User: The target is an RsbT co-antagonist protein RsbRD N-terminal domain-containing protein from Acidobacteriota, possibly a single domain of it: MIMAYRFVRLIETHSEGLAKALRKKIENCPKLVDYHNVPAEELTERVYEVYRHLGEWLLGKTEADIEQRYSAIGKKRAQQGVPSCQVTWTICLVKENLWDYLKQESVIERPAEIFGELEVLELLDQFFDRAIYYAAVGHEQARVEMAQVAIHS

The starting design is an 83-residue minibinder: SEFMREKRRAERRAERLARRVAENPNMSIEELERAIAEADDILRWWIDNFKNLEWSDVPIMKVGAEAFMILLERLEEARRRQQ

Folding the sequences together gives this model.
């Protein structure tokens, strides 16, 4: 139980560093050119919030909470001119950034500790799958809505 | 590559161990101790090589880790019954 959450504590404790590392990855990524349209402060706050409160997202939030949050993010990125594929790739980078950090800083020393941490990794994987899906749903909804408004203008 | 062969070997050992655990619920203390030592070796390989693993390795690592936890619980219970 206590040992099952070591990875969550590592991530939450280092959330500022993780968010800064992710910002650099996004800024330097040729697949994400349209993220220049997202205000830097907004992007930083969004990324920090998920890392800082990771335990809440994995253990406390429902699928409906994830849907509400990530569909809203997807809609906003569409309104900011960010293509859906770039939103998807950014969520992949959030996940990859965590994996890079855990591989570098992992301190599992005893076999008895490993099962609970592997369960956390599976929960993370499932969370990111949902985030990608709902962001894509929200993005498509906004794209259709914007196209309909343009027709009536 | 040699890493991929070692990784595949660790996977097969974990699967075999998990099957043995499922099929033999009433192992002796001696059998449990040997199985735990094998599980420990498998899990230590994953710990030592964690930097070279991917997200896709998590399910098979969990199979081995679960077998280890089951064996530890059974050993504790078996020792309790000897009192």
């Amino acid at each position: 139980m206590i040992m099952a959450y070591r990875f969550v504590r590592l991530i939450e404790t280092h959330s500022e560093g993780l968010a800064k590392a992710l910002r650099k990855k996004i800024e330097n990524c040729p697949k994400l050119v349209d993220y220049h349209n997202v205000p830097a402060e907004e992007l930083t706050e969004r990324v920090y919030e998920v890392y800082r409160h990771l335990g809440e997202w994995l253990l406390g939030k429902t699928e409906a909470d994830i849907e509400q949050r990530y569909s809203a993010i997807g809609k906003k990125r569409a309104q900011q001119g960010v293509p859906s594929c770039q939103v998807t790739w950014t969520i992949c980078l959030v996940k990859e950034n965590l994996w890079d950090y855990l591989k570098q800083e992992s301190v599992i020393e005893r076999p008895a500790e490993i099962f609970g941490e592997l369960e956390v990794l599976e929960l993370l994987d499932q969370f990111f799958d949902r985030a990608i899906y709902y962001a894509a749903v929200g993005h498509e909804q906004a794209r259709v809505e914007m196209a309909q408004v343009a027709i009536h203008s | 590559s040699e890493f991929m062969r070692e990784k595949r070997r660790a996977e097969r050992r974990a699967e075999r161990l998990a099957r043995r655990v499922a099929e033999n619920p009433n192992m002796s203390i001696e059998e449990l101790e040997r199985a735990i030592a094998e599980a420990d070796d498998i899990l230590r390989w994953w710990i030592d090589n964690f930097k070279n693993l991917e997200w896709s390795d998590v399910p098979i690592m969990k199979v081995g880790a679960e077998a280890f936890m089951i064996l530890l619980e059974r050993l504790e219970e078996a020792r309790r019954r000897q009192q």

Where do they meet?

Reply: The site is largely helical, running from the target's W99 and K103, through a loop carrying I108, to P111, I114, F115, L118 and L121, with acidic E119 and E122 alongside. The binder covers it with helices 2 and 3 and the loop between them. All structures and binding effects here come from computation, not measurement.

User: What does F68I do? In binder helix 3, F68 rests on the target's P111 and A112.

Reply: It is predicted to weaken binding greatly, so the starting design remains the template for further substitutions. No reliable bound arrangement emerges. Perhaps the shorter, branched isoleucine cannot replace an aromatic ring here.

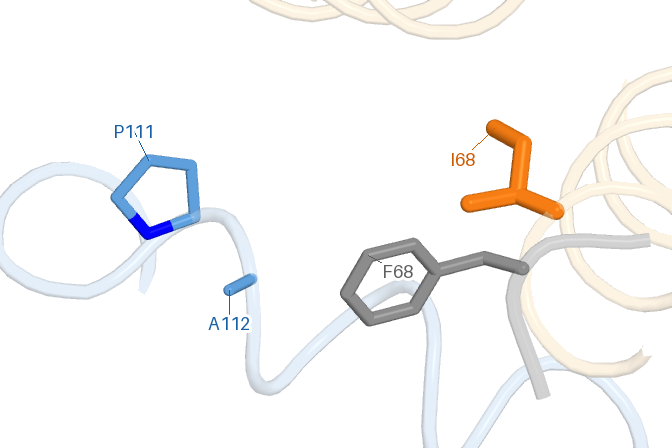
F68I is shown with the old side chain in gray, the new one in orange, and the target's P111 and A112 in blue. Here and below, any dashes link polar atoms that lie close in one sampled model; some don't hold up in repeat predictions, and the text doesn't count them.

User: And D40E/W46Y/F68Y? Besides that F68 contact, D40 in helix 2 grazes the target's P111, while W46 has no lasting contact.

Reply: The combination is computed to be favorable and becomes the template. Y68 keeps the target's P111 and A112, and E40 settles against P111 as binder R44 withdraws. Binder I47 gains the target's R110. Glutamate's extra reach may help, but no single substitution can be credited.

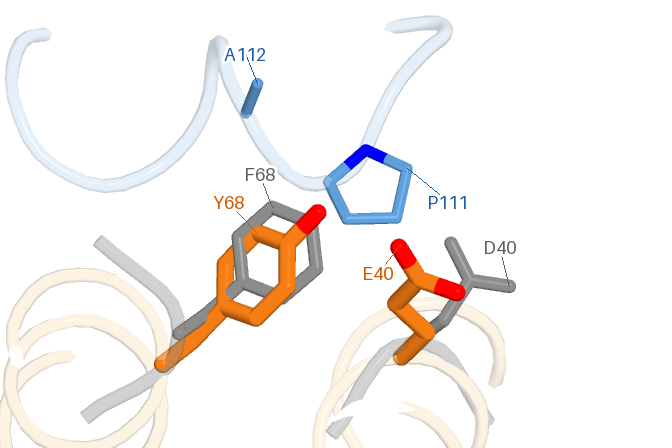
F68Y and D40E appear beside the target's P111 and A112.

User: What about E40R/P59G/A65F? E40 lies against the target's P111, while in helix 3, P59 brushes its E122 and A65 meets its F115.

Reply: This design is expected to be a weaker binder and is set aside. R40 loses P111, G59 and F65 keep the old partners, and the binder shifts, bringing its L43 and I47 onto the target's F115. The bulkier F65 may force that move, though the effects cannot be separated.

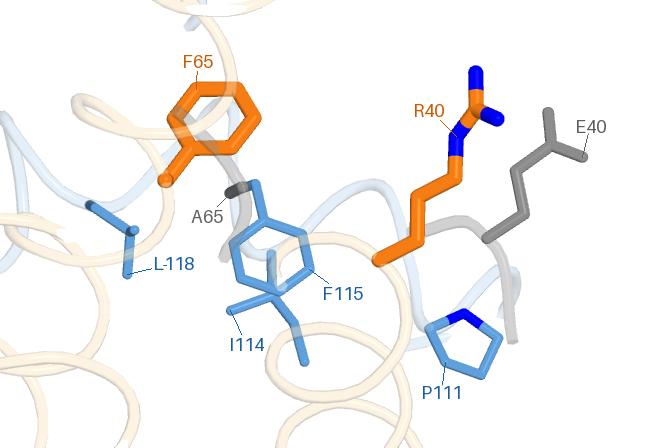
A65F and E40R are drawn with the target's P111, I114, F115 and L118.

User: How does I47K/K51E/K62Q fare? In helix 2, I47 contacts the target's I108, R110 and P111, and K51 skims its K103 and Q104. In helix 3, K62 lies along its F115 and L118 and forms a salt bridge with E122.

Reply: It is computed to be highly unfavorable, and the template stands. The binder cannot be placed with confidence. Putting charge into a greasy contact and removing a salt bridge are both plausible causes.

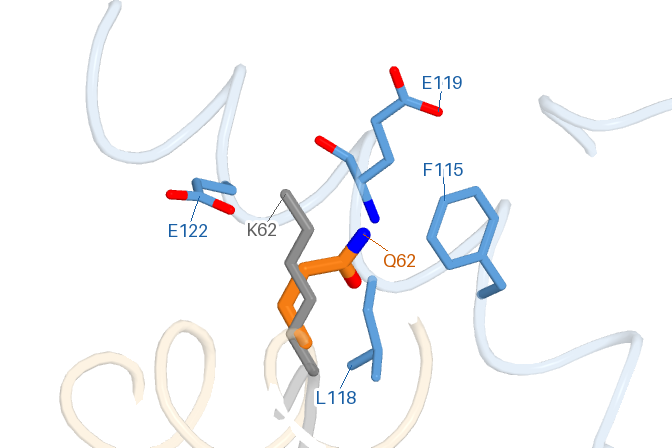
K62Q is shown among the target's F115, L118, E119 and E122.

User: What of I47V alone, at that contact with the target's I108, R110 and P111?

Reply: It is predicted to weaken binding, so isoleucine stays. V47 touches the target's I108 and E109 instead, and binder E40 also loses P111. Isoleucine's shape seems better at spanning the target's loop and the adjoining helix.

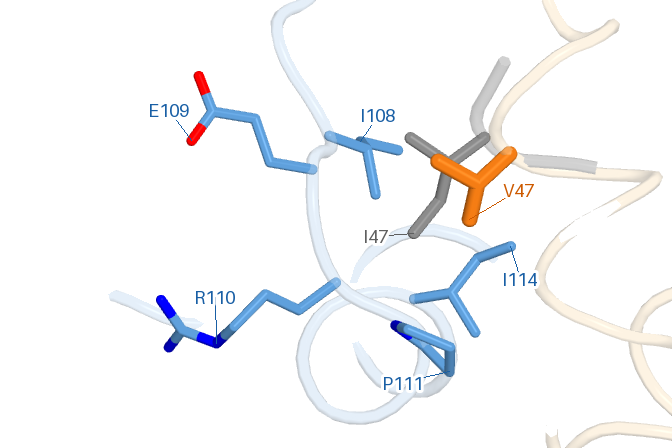
I47V appears with the target's I108, E109, R110 and P111.

User: And E54H? This binder loop residue only grazes the target's W99 and K103.

Reply: Predicted binding is essentially unchanged, and the template keeps E54. H54 brushes only W99, and binder L53 loses its backbone hydrogen bond to K103. The side chain at 54 probably contributes little.

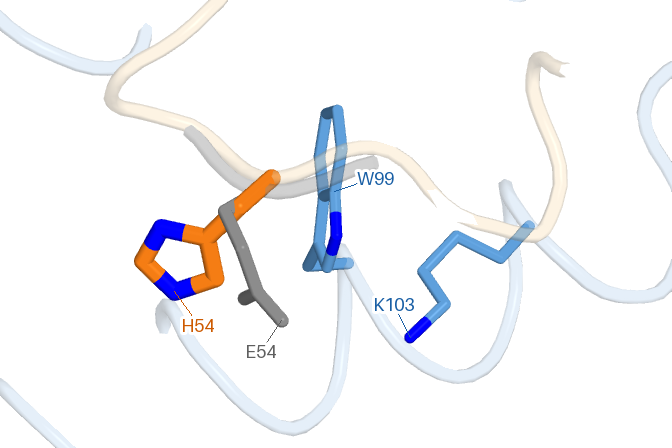
E54H is drawn beside the target's W99 and K103.

User: What happens with F50H? Near the end of helix 2, F50 nestles among the target's F7, W99, K103 and S106.

Reply: A much weaker binder is expected, so F50 stays. H50 touches only K103, forming a hydrogen bond to its backbone, while binder L53 loses its own bond to that residue. A smaller, polar ring apparently cannot replace the broad hydrophobic packing.

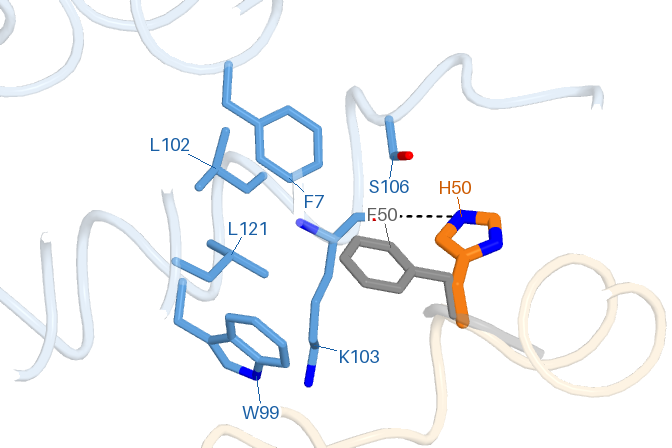
F50H is shown with the target's F7, W99, K103 and S106.

User: How about L17I/I47P/V58L? L17 in helix 1 has no steady partner, I47 meets the target's I108, R110 and P111, and V58 in helix 3 meets its L121 and E122.

Reply: Together they are predicted to weaken binding sharply and are dropped. P47 keeps the old partners and adds the target's I114, while L58 retains only L121. Binder L43, F50 and K62 lose the target's I114, S106 and F115, respectively. Proline may distort helix 2, but its effect is not isolated.

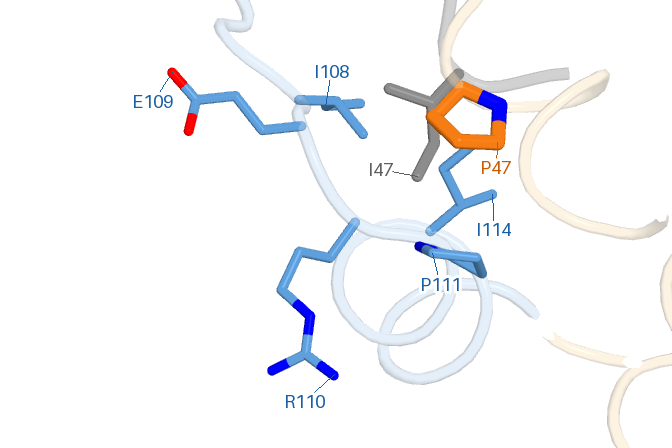
I47P appears with the target's I108, R110, P111 and I114.

User: And L43F? In helix 2, L43 sits against the target's P111 and I114.

Reply: This is computed to be very unfavorable, so leucine remains. F43 touches the same pair, but binder F50 loses the target's S106. The rigid ring may fit less well than leucine and disturb packing farther along the helix.

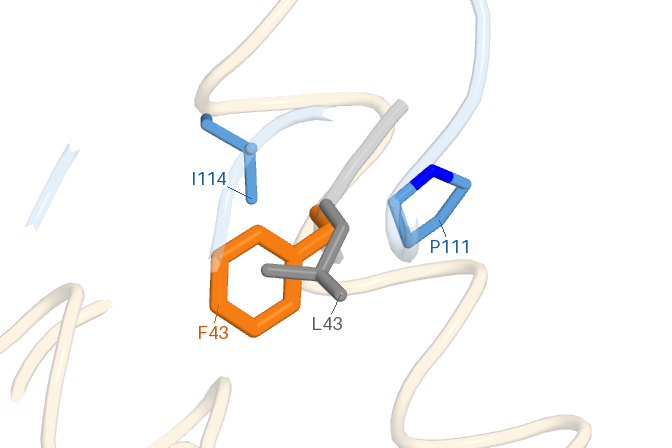
L43F is drawn against the target's P111 and I114.

User: What does I47Y do, where isoleucine spans the target's I108, R110 and P111?

Reply: The design is expected to be a far weaker binder and is not kept. Like valine, tyrosine contacts I108 and E109. Binder E40 loses the target's P111, and binder L53 its hydrogen bond to K103. With both smaller and larger replacements disfavored, shape seems decisive.

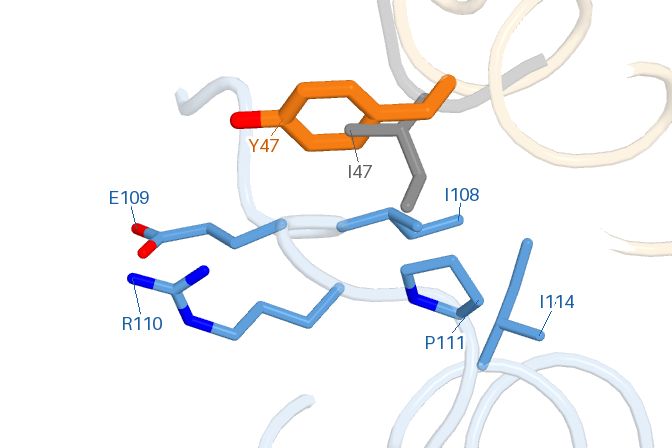
I47Y is shown near the target's I108, E109, R110 and P111.

User: And M69G? In helix 3, M69 leans on the target's F115.

Reply: It is predicted to weaken binding, leaving the template as it is. G69 hardly reaches F115, binder K62 and E66 lose it, and binder Y68 trades the target's A112 for it. Glycine likely costs both packing and helix stability.

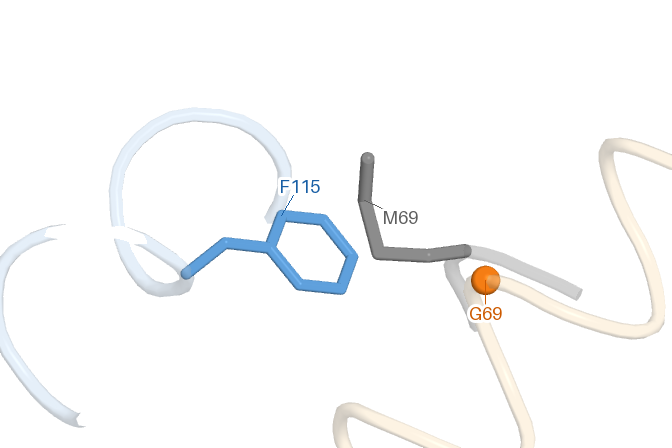
M69G appears beside the target's F115.

User: What about E66Y, a turn earlier, where glutamate also touches the target's F115?

Reply: The substitution is computed to be unfavorable, so E66 stays. Tyrosine still meets F115, and the contacts do not explain the difference.

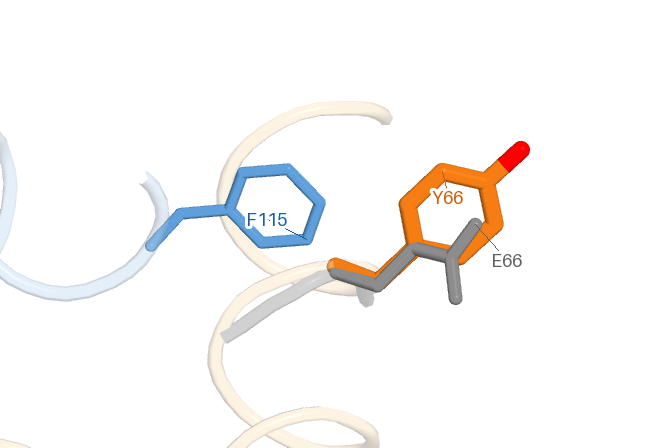
E66Y is drawn with the target's F115.

User: How does L53M fare? In the binder's loop, L53 makes backbone hydrogen bonds to the target's W99 and K103.

Reply: It is predicted to strengthen binding and joins the template. Both bonds persist, while binder I47 gains the target's I114 and binder F50 its L121. Flexible, unbranched methionine may let helix 2 settle more closely.

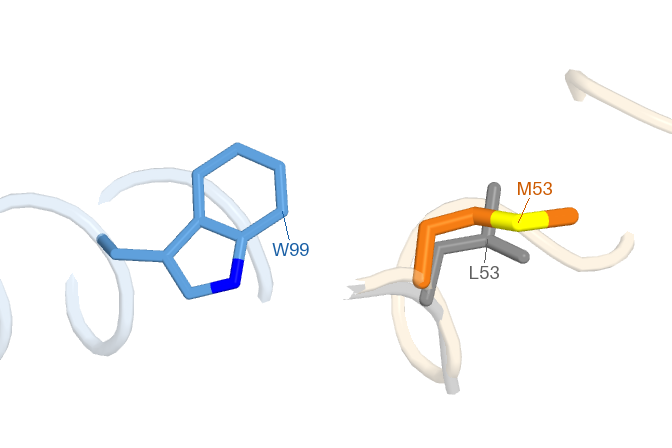
L53M is shown next to the target's W99.

User: And L43T, at leucine's contact with the target's P111 and I114?

Reply: A weaker binder is expected, so L43 is retained. T43 keeps both partners, and binder K62 gains the target's L118, but binder I47 loses I114. Short, polar threonine probably matches this hydrophobic patch less well.

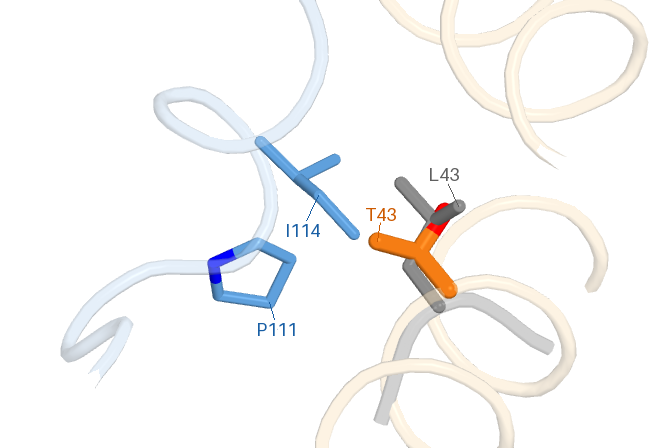
L43T appears with the target's P111 and I114.

User: What of R44L? In helix 2, R44 just brushes the target's P111.

Reply: It is computed to be roughly neutral, and the template keeps R44. Leucine makes fuller contact with P111, suggesting that extra packing at this edge adds little.

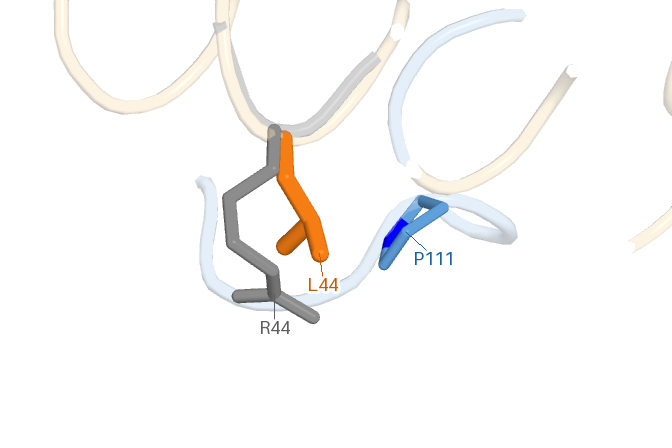
R44L is drawn beside the target's P111.

User: And P59R? Early in helix 3, P59 makes glancing contact with the target's E122.

Reply: This is predicted to weaken binding, so proline stays. R59 also only skims E122, forming no salt bridge. Binder K62 gains the target's L118, while binder I47 loses its I114. Proline may help set the local backbone shape.

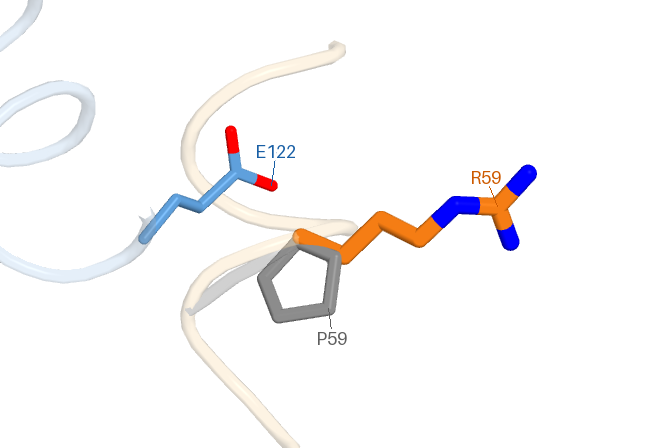
P59R is shown near the target's E122.

User: What does A65W do? A65 is tucked against the target's I114 and F115.

Reply: It is computed to be strongly unfavorable and is not adopted. W65 meets the target's P111 and F115, while binder E40, L43 and F50 lose P111, I114 and L121, respectively. The large ring probably wedges apart surfaces that alanine lets approach.

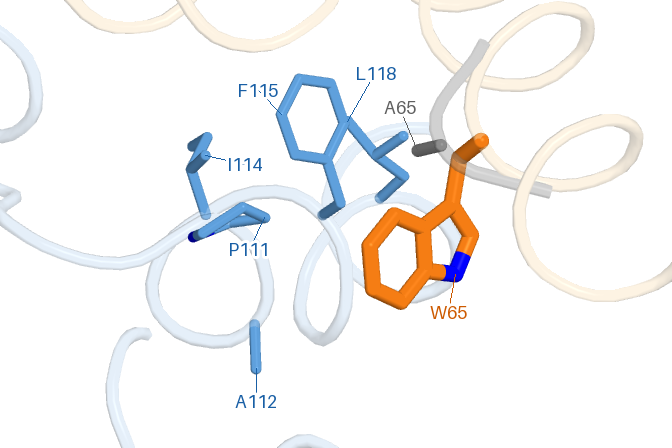
A65W appears among the target's P111, A112, I114, F115 and L118.

User: Which design is best overall?

Reply: The one carrying D40E/W46Y/L53M/F68Y, which is expected to be a much stronger binder than the start and has a confidently predicted interface: SEFMREKRRAERRAERLARRVAENPNMSIEELERAIAEAEDILRWYIDNFKNMEWSDVPIMKVGAEAYMILLERLEEARRRQQ

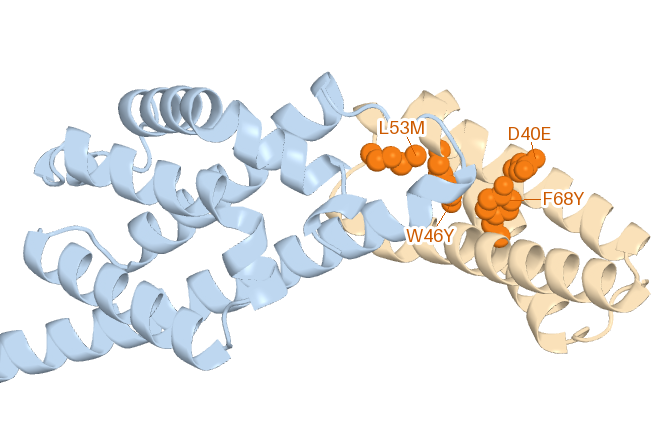
The whole final complex shows the target in pale blue and the binder in pale orange, with side chains changed from the start as orange spheres.

User: What does this target want from a binder?

Reply: The predictions favor closely fitted hydrophobic side chains: binder F50 against the target's F7 and W99, and binder L43 and I47 around its P111 and I114. They favor methionine at binder position 53, a small residue at 65, methionine at 69 and an aromatic ring at 68, though E40, Y46 and Y68 are supported as an improvement only together.

Binder W55, V58 and M61 cover the target's surface around L118 and L121, and binder K62 pairs with its E119 and E122, but none is varied alone. In the binder, the predictions favor keeping P59 and E66, and avoiding bulk at 65, glycine at 69, a polar ring at 50, and either larger or smaller side chains at 43 and 47.